Mutating an Antibody Fv Against an Acidobacteriota SHSP Domain Protein

The target is an SHSP domain-containing protein from Acidobacteriota: MPVNRRLRPSQRLWCPAADVYRTNDGWIVKVDLAGVNAEDIEVSLSDRTLVISGVRRDASCGEGVTTYRLEITYSRFEKAIRFPCNIEDAHLARDYRDGLLILHLRRSNTEDCD

The starting Fv, numbered sequentially along each chain, is: VH: QVQLQESGPGLVKPSETLSLTCTVSGFSVTIFSNHWVRQAPGKGLEWLGVISASGKTKYNTPFTSRLTISVDTSKNQFSLKLSSVTAADTAVYYCARESDNAFRHWGQGTLVTVSS VL: EIVLTQSPDFQSVTPKEKVTITCRASQSVESDLHWYQQKPDQSPKLLIKHANILMSGIPSRFSGSGSGTDFTLTINSLEAEDAATYYCQQGYSQPFTFGQGTKLEIK

Predicted starting complex, target first:
Amino acid sequence: MPVNRRLRPSQRLWCPAADVYRTNDGWIVKVDLAGVNAEDIEVSLSDRTLVISGVRRDASCGEGVTTYRLEITYSRFEKAIRFPCNIEDAHLARDYRDGLLILHLRRSNTEDCD
Amino acid sequence: QVQLQESGPGLVKPSETLSLTCTVSGFSVTIFSNHWVRQAPGKGLEWLGVISASGKTKYNTPFTSRLTISVDTSKNQFSLKLSSVTAADTAVYYCARESDNAFRHWGQGTLVTVSS
Amino acid sequence: EIVLTQSPDFQSVTPKEKVTITCRASQSVESDLHWYQQKPDQSPKLLIKHANILMSGIPSRFSGSGSGTDFTLTINSLEAEDAATYYCQQGYSQPFTFGQGTKLEIK
Repeated sequence: MPVNRRLRPSQRLWCPAADVYRTNDGWIVKVDLAGVNAEDIEVSLSDRTLVISGVRRDASCGEGVTTYRLEITYSRFEKAIRFPCNIEDAHLARDYRDGLLILHLRRSNTEDCD
Repeated sequence: QVQLQESGPGLVKPSETLSLTCTVSGFSVTIFSNHWVRQAPGKGLEWLGVISASGKTKYNTPFTSRLTISVDTSKNQFSLKLSSVTAADTAVYYCARESDNAFRHWGQGTLVTVSS
Repeated sequence: EIVLTQSPDFQSVTPKEKVTITCRASQSVESDLHWYQQKPDQSPKLLIKHANILMSGIPSRFSGSGSGTDFTLTINSLEAEDAATYYCQQGYSQPFTFGQGTKLEIK
């Protein structure tokens, strides 16, 4: 059997890496979405769950090339993060720069956590 | 492919209850918040309310006494009931999926006329 | 409740000209302001989310700008197919609200 079998990127679901920070009035979430266009990012808050989803499109290589090594997953992605408090009413500020999505979730009252 | 489609009676008598269902495909009602928005003929868009993925609801202030939004997870549907309707409730009713506090996906809309 | 006021209510425009539509919020909505196009007998179509992110499949002649309370939708070089009603919507706080609409016609 071939040892070096190539997997097609569209057959894999990508789960992006994320860091979560607690702040005085809520949370900061950082998601590594390198190569994702801003219009293809969806963010949803419901109850205690934040969902970051979308698609990473492969538009980088044109005609006249042959593949040598493919490791980047170009597919739909989804990241779900569950919080210990209800975040549905949080104010969500977002910044997307250099493939890094930064979300600030701010609640006016944090006494209801946990 | 994400799709939403409204269904229900197009004609409702005054003082009765307007009842609509939104059938959803391409996503689960348990993952995203889903909304109802309406538009009276020749008028602008009016947000009615939301049901969250967990089943929590919030209604626009004028409708809090008359509006109920519910979900049927086994059918992947959510519904609207508006009681005690008058001619002022004649409108096109849209269901929509929220993502990122915006509405990318809408149903086609259904006209409901309140007339005796 | 956050009130969104659009200007103008109505505009008749010559093809190929630039169109500017404004949306003013009664309080800051940060960047949580979205623009929709609605043609007769159709559902609203999301053009721009979060003030300035152009949605996939929307022509590049559309752009958005602003933050806080003052927002602008711009159409560079109007096409006949752009005749429609345009709405802004804030997603900052529920209840979500829409502007009253701007009807755009071709001269």

All structures and changes in binding described here come from computation, not from measurement.

The first variant changes VH Asp100 to Gly and VL Leu54 to Phe, and the result is a large predicted loss. Asp100, in CDR-H3, forms a salt bridge with target Arg94 and a main-chain hydrogen bond with target Val43, whereas Leu54 only grazes target Glu39. Glycine removes the charge and loosens the backbone, making it the likelier cause, but the variant cannot be placed reliably on the target.

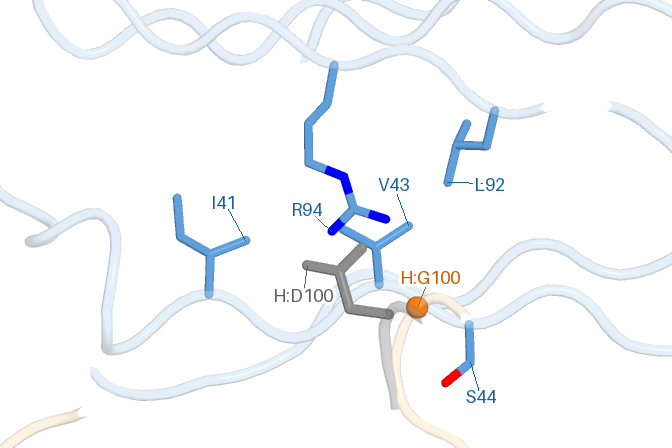
VH Asp100 to Gly near target Val43 and Arg94, with the old side chain gray, the new residue orange and the target blue. Throughout, dashed lines are the polar contacts of just the one model drawn; the text goes by what most predictions agree on, which may be fewer bonds.

Pairing VH Phe32 to Tyr with VH Asp100 to Ile also brings a large predicted loss. Phe32, in CDR-H1, rests against target Ser44. The new contacts are uncertain, but isoleucine cannot form a salt bridge, so suspicion again falls on position 100.

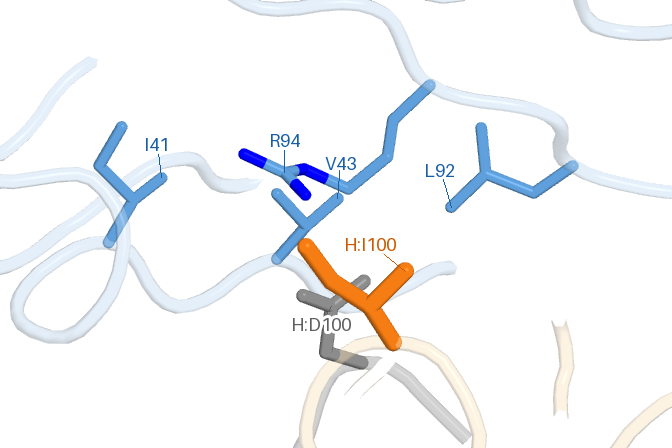
VH Asp100 to Ile, with target Val43 and Arg94.

VH Phe103 to Leu yields a predicted gain and becomes the current lead. Neither side chain at this CDR-H3 position makes a lasting contact with the target, so contacts do not explain the result. The smaller residue may help the loop settle.

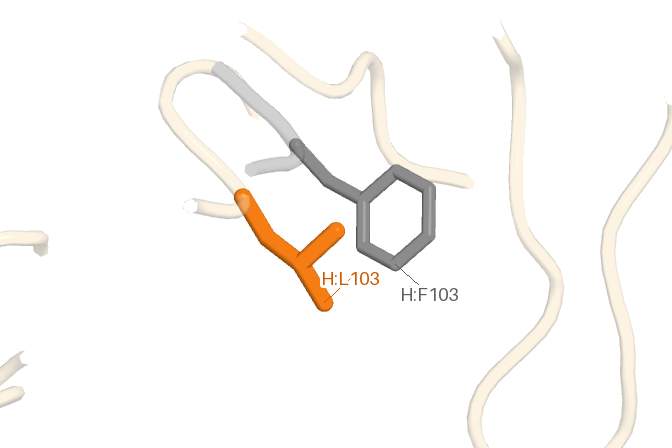
VH Phe103 to Leu, with no target residue near enough to draw.

Adding VH Asn34 to Thr and VH Ala53 to Pro gives another predicted gain, and both are carried forward. In CDR-H2, Pro53 sits against target Ser46, which alanine scarcely reaches, while VH Ile31 now meets target Val51. Position 34, in CDR-H1, has no stable target contact before or after, so any contribution from it is probably indirect.

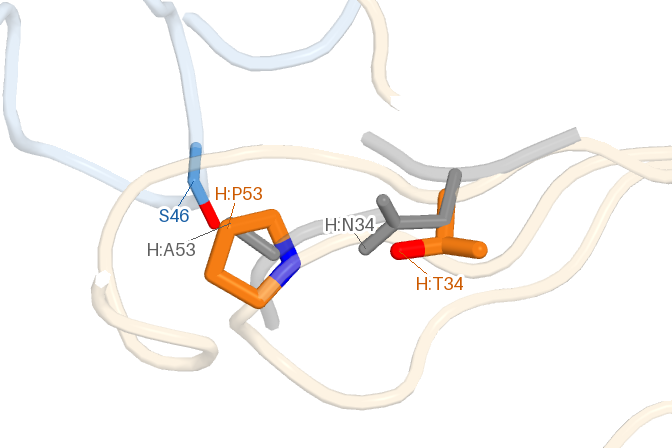
VH Ala53 to Pro and VH Asn34 to Thr, with target Ser46.

VL Lys49 to Trp produces a predicted loss and is dropped. This framework lysine donates hydrogen bonds to the backbone of target Glu39 and Ile41. Tryptophan lies against both residues and target Glu42 but makes neither bond. Although VH Arg104 picks up a bond to the Glu39 backbone, the exchange suggests that a flexible, charged donor suits this site better than a bulky ring.

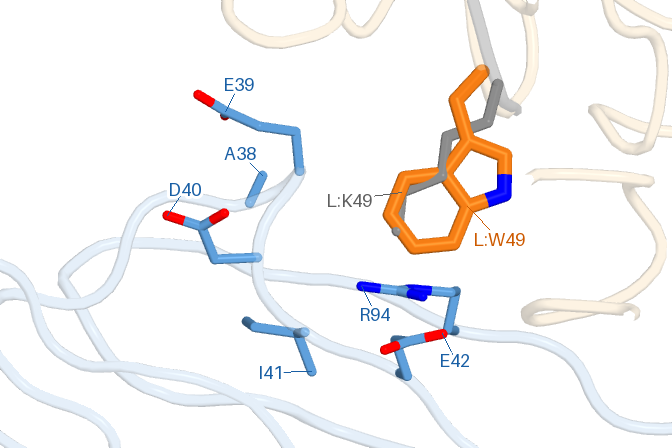
VL Lys49 to Trp, with target Glu39, Ile41 and Glu42.

The next variant combines VH Lys56 to Glu, VH Arg97 to Lys, VL Glu30 to Tyr and VL Leu54 to Trp, for a large predicted loss. Lys56, in CDR-H2, forms a salt bridge with target Asp89, whereas glutamate puts a negative charge beside target Glu88 and Asp89. Lys97 preserves the salt bridge to target Glu42, and both VL positions remain peripheral. Repulsion from the acidic target loop plausibly contributes, and new contacts from VH Arg104 and VL Tyr92 do not compensate.

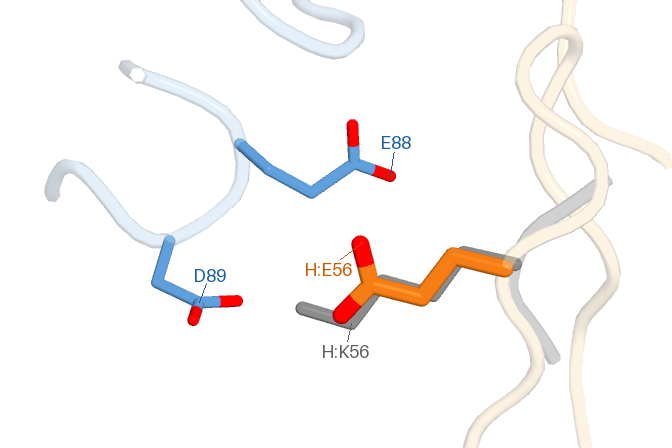
VH Lys56 to Glu, with target Glu88 and Asp89.

With VH Ser54 to Asn and VH Asp100 to Glu, the predicted loss is again large. In the current lead, Ser54 hydrogen-bonds to target Ser46 and Glu88. Glutamate keeps the charge at position 100, but its extra methylene may misalign it with target Arg94. No dependable model of the complex emerges, and either mutation could be responsible.

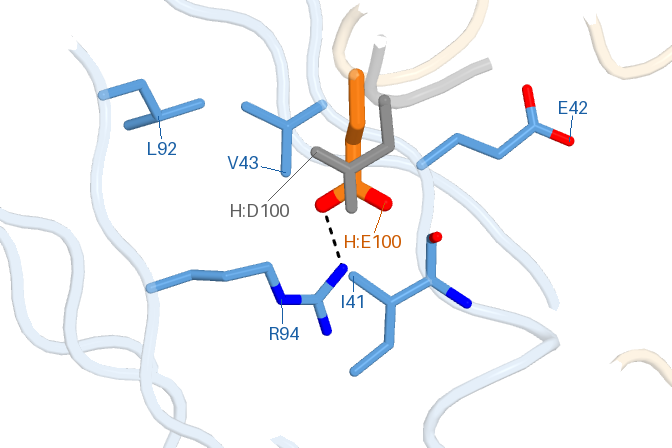
VH Asp100 to Glu, with target Val43 and Arg94.

Changing VH Ser52 to Tyr, VH Arg97 to Tyr, VH Ser99 to Arg and VL Tyr92 to Gln leads to a large predicted loss. Ser52 ordinarily hydrogen-bonds to target Glu88, Arg97 and Ser99 hold target Glu42 from CDR-H3, and Tyr92 leans on target His91. The new arrangement is unresolved, but removing a salt bridge while enlarging two small residues could disturb several sites at once.

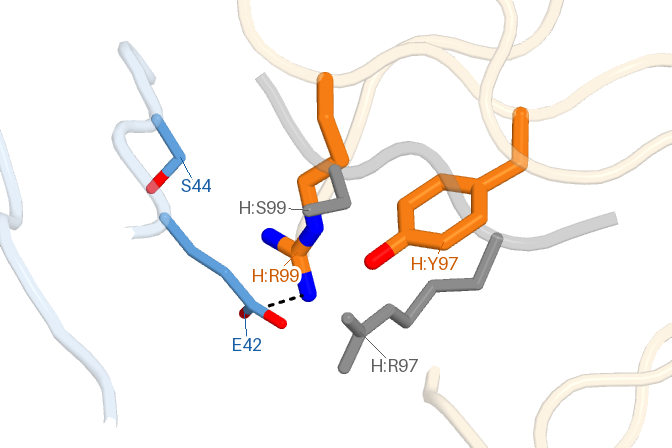
VH Ser99 to Arg and VH Arg97 to Tyr, with target Glu42 and Ser44.

VH Ser52 to Gly together with VH Ser99 to Phe likewise incurs a large predicted loss. The hydroxyls that bond to target Glu88 and Glu42 both disappear, and phenylalanine may be too big for the space beside Glu42. Without a trustworthy structure, these effects cannot be told apart.

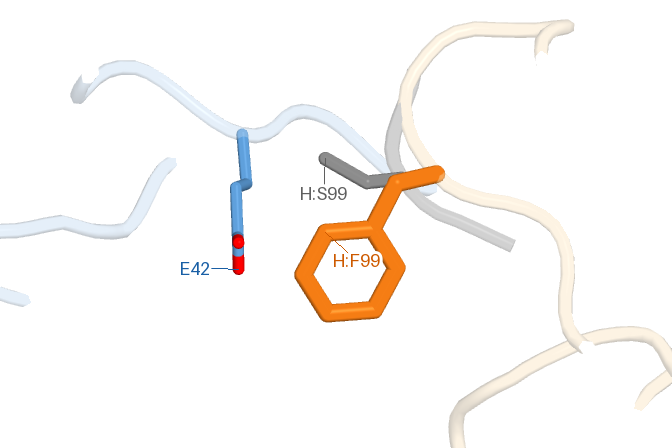
VH Ser99 to Phe, with target Glu42.

A variant carrying VH Ser52 to Asn, VH Ser54 to His, VL Glu30 to Gln and VL Tyr92 to Asp shows a predicted loss. Asn52 retains the bond to target Glu88, but His54 gives up its own and lies against target Ser46 and Asp47. Gln30 and Asp92 both hydrogen-bond to target His91. These new bonds may not repay the lost serine bond and tyrosine packing, and the current lead stands.

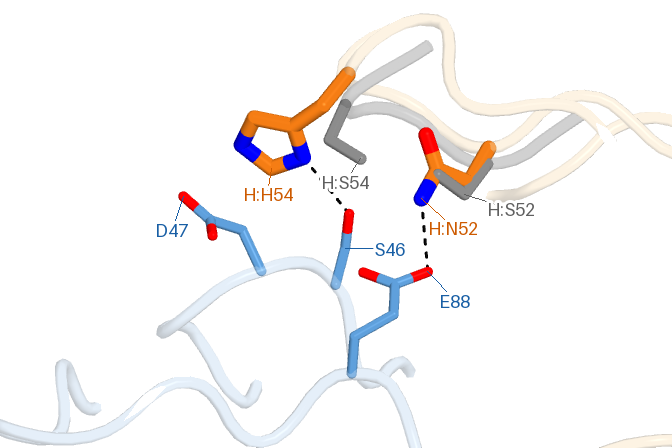
VH Ser54 to His and VH Ser52 to Asn, with target Ser46, Asp47 and Glu88.

VH Ser99 to Ala leaves predicted binding essentially unchanged and is not adopted. Alanine loses the hydrogen bond to target Glu42 but still nestles against it. The hydroxyl thus seems dispensable, which suggests that any harm from arginine or phenylalanine here comes from their bulk.

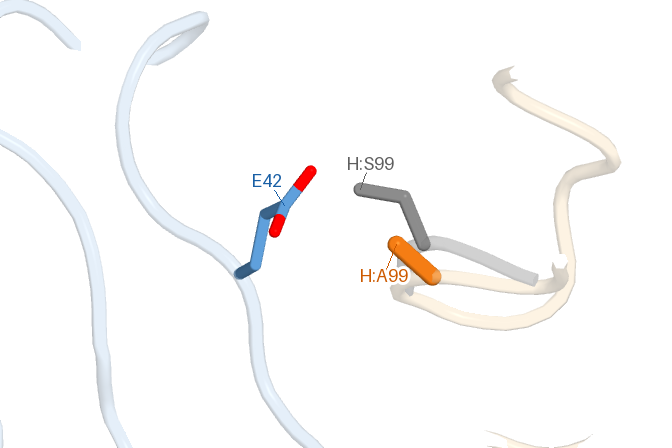
VH Ser99 to Ala, with target Glu42.

Combining VH Pro53 to Gln, VH Arg97 to Asn, VH Asp100 to Glu and VL Met55 to His causes a large predicted loss. Pro53 contacts target Ser46 and Met55 only brushes target Glu39, while Arg97 and Asp100 supply the CDR-H3 salt bridges to target Glu42 and Arg94. Disturbing both bridges is a reasonable explanation, though the complex is too uncertain to confirm it.

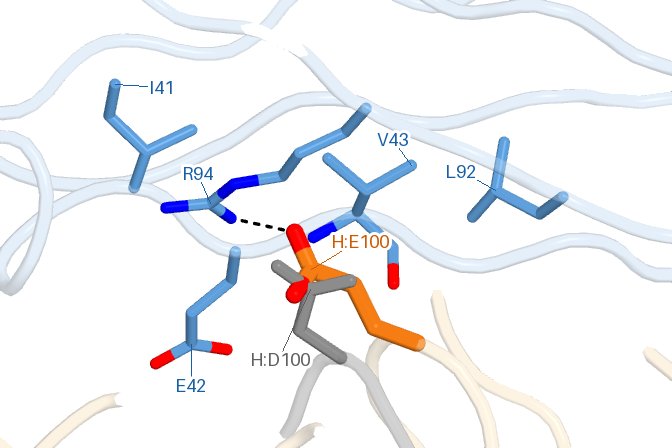
VH Asp100 to Glu, with target Glu42, Val43 and Arg94.

On its own, VL Glu30 to Tyr registers a predicted loss and is set aside. This CDR-L1 residue trades glancing contacts with target His91 and Ala93 for one with target Arg106, which explains little. In the starting design Glu30 forms a salt bridge with Arg106, so its charge may matter. The same mutation may also account for part of the loss in the variant carrying VH Glu56.

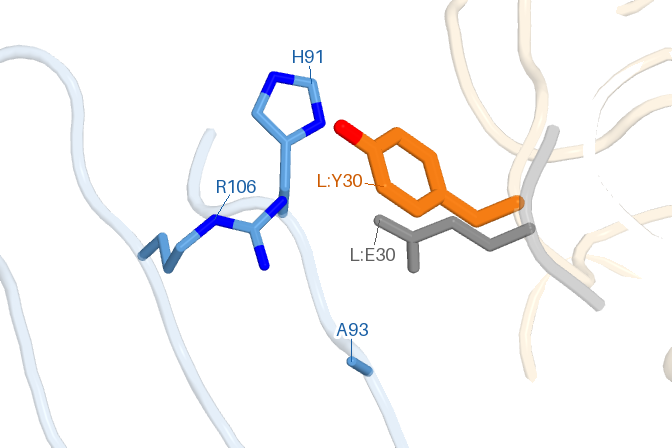
VL Glu30 to Tyr, with target His91, Ala93 and Arg106.

Reverting VH Pro53 to Ala makes no appreciable difference to predicted binding, and proline stays. The contact with target Ser46 fades without evident cost. By inference, VH Thr34 is the likelier source of the gain seen when the two mutations arrive together.

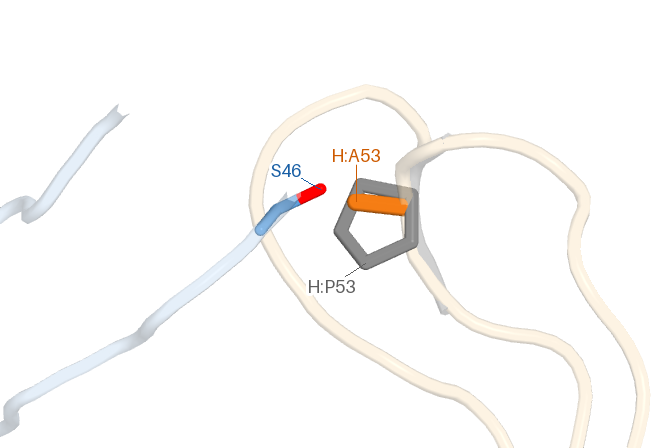
VH Pro53 to Ala, with target Ser46.

Changing VH Lys56 to Arg, VH Ser99 to Ala, VH Ala102 to Tyr and VL Ala51 to Val gives a predicted gain, and all four enter the current lead. Arg56 shifts the salt bridge from target Asp89 to Glu88, and Ala99 stays against target Glu42. Tyr102 lightly touches target Ile41 and Glu42, while Val51 makes no persistent contact. Elsewhere, VL Lys49 gains a bond to the backbone of target Ala38, and VH Ser54 loses its bond to target Ser46. Since Ala99 is neutral alone, the gain probably involves the other three mutations, but none can be singled out.

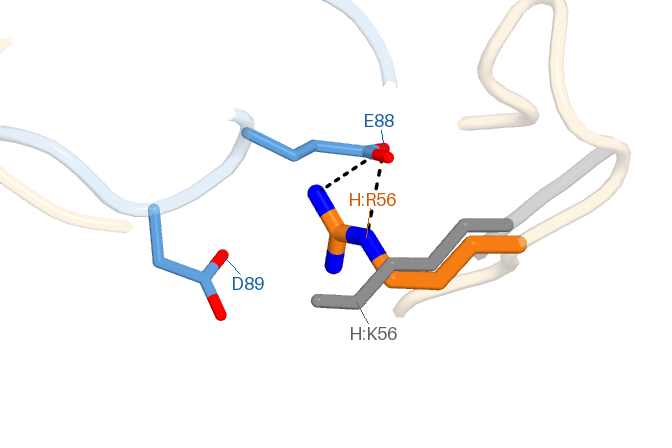
VH Lys56 to Arg, with target Glu88 and Asp89.

VH Arg104 to Gln results in a predicted loss and is not kept. Both side chains only skim target Glu42, so direct contacts offer no explanation. A positive charge in this part of CDR-H3 may help through longer-range attraction to the acidic surface.

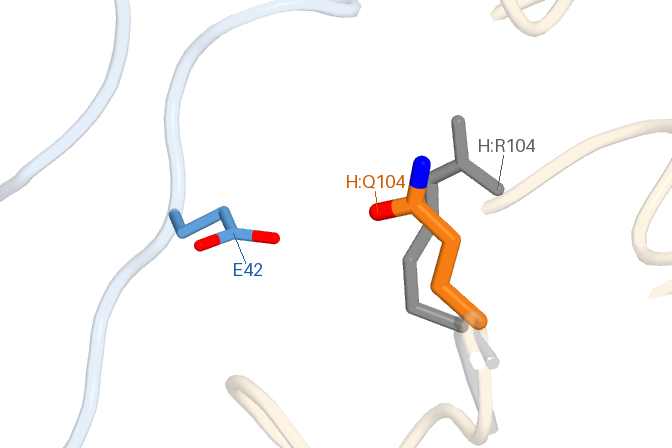
VH Arg104 to Gln, with target Glu42.

The best design overall carries VH Thr34, Pro53, Arg56, Ala99, Tyr102 and Leu103, plus VL Val51. It shows a large predicted gain over the start, and its interface is modelled with confidence.

Its sequence is: VH: QVQLQESGPGLVKPSETLSLTCTVSGFSVTIFSTHWVRQAPGKGLEWLGVISPSGRTKYNTPFTSRLTISVDTSKNQFSLKLSSVTAADTAVYYCAREADNYLRHWGQGTLVTVSS VL: EIVLTQSPDFQSVTPKEKVTITCRASQSVESDLHWYQQKPDQSPKLLIKHVNILMSGIPSRFSGSGSGTDFTLTINSLEAEDAATYYCQQGYSQPFTFGQGTKLEIK

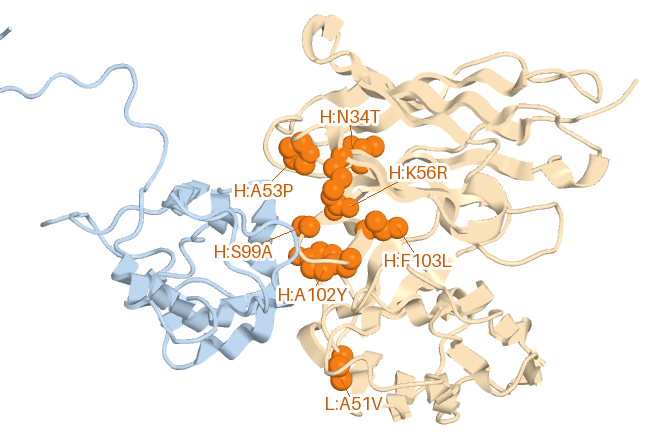
The whole final complex, with the target pale blue, the Fv pale orange and side chains that differ from the start as orange spheres.

The predictions favor a binder that matches this target's charges site by site. Target Arg94 takes acidic partners, VH Asp100 and VL Asp32, with VL His50 alongside. Every variant that replaces Asp100 suffers a large predicted loss, although none changes it alone. Target Glu42 pairs with the positive VH Arg97 and accepts a small serine or alanine at VH 99. The target's Glu88 and Asp89 loop suits hydrogen-bond donors at VH 52 and 54 and a basic residue at VH 56. VL Lys49 bonds to the backbone of target Ala38, Glu39 and Ile41, while VH Ile31, VH Phe32, VL Ile53 and VL Tyr92 provide packing.

Away from these contacts, the predictions also favor VH Leu103 and probably VH Thr34. They argue against tryptophan at VL 49, tyrosine at VL 30 and glutamine at VH 104. Less certainly, because the evidence comes from combined mutations, they discourage an acid at VH 56, a bulky residue at VH 99 and removal of the charge at VH 97.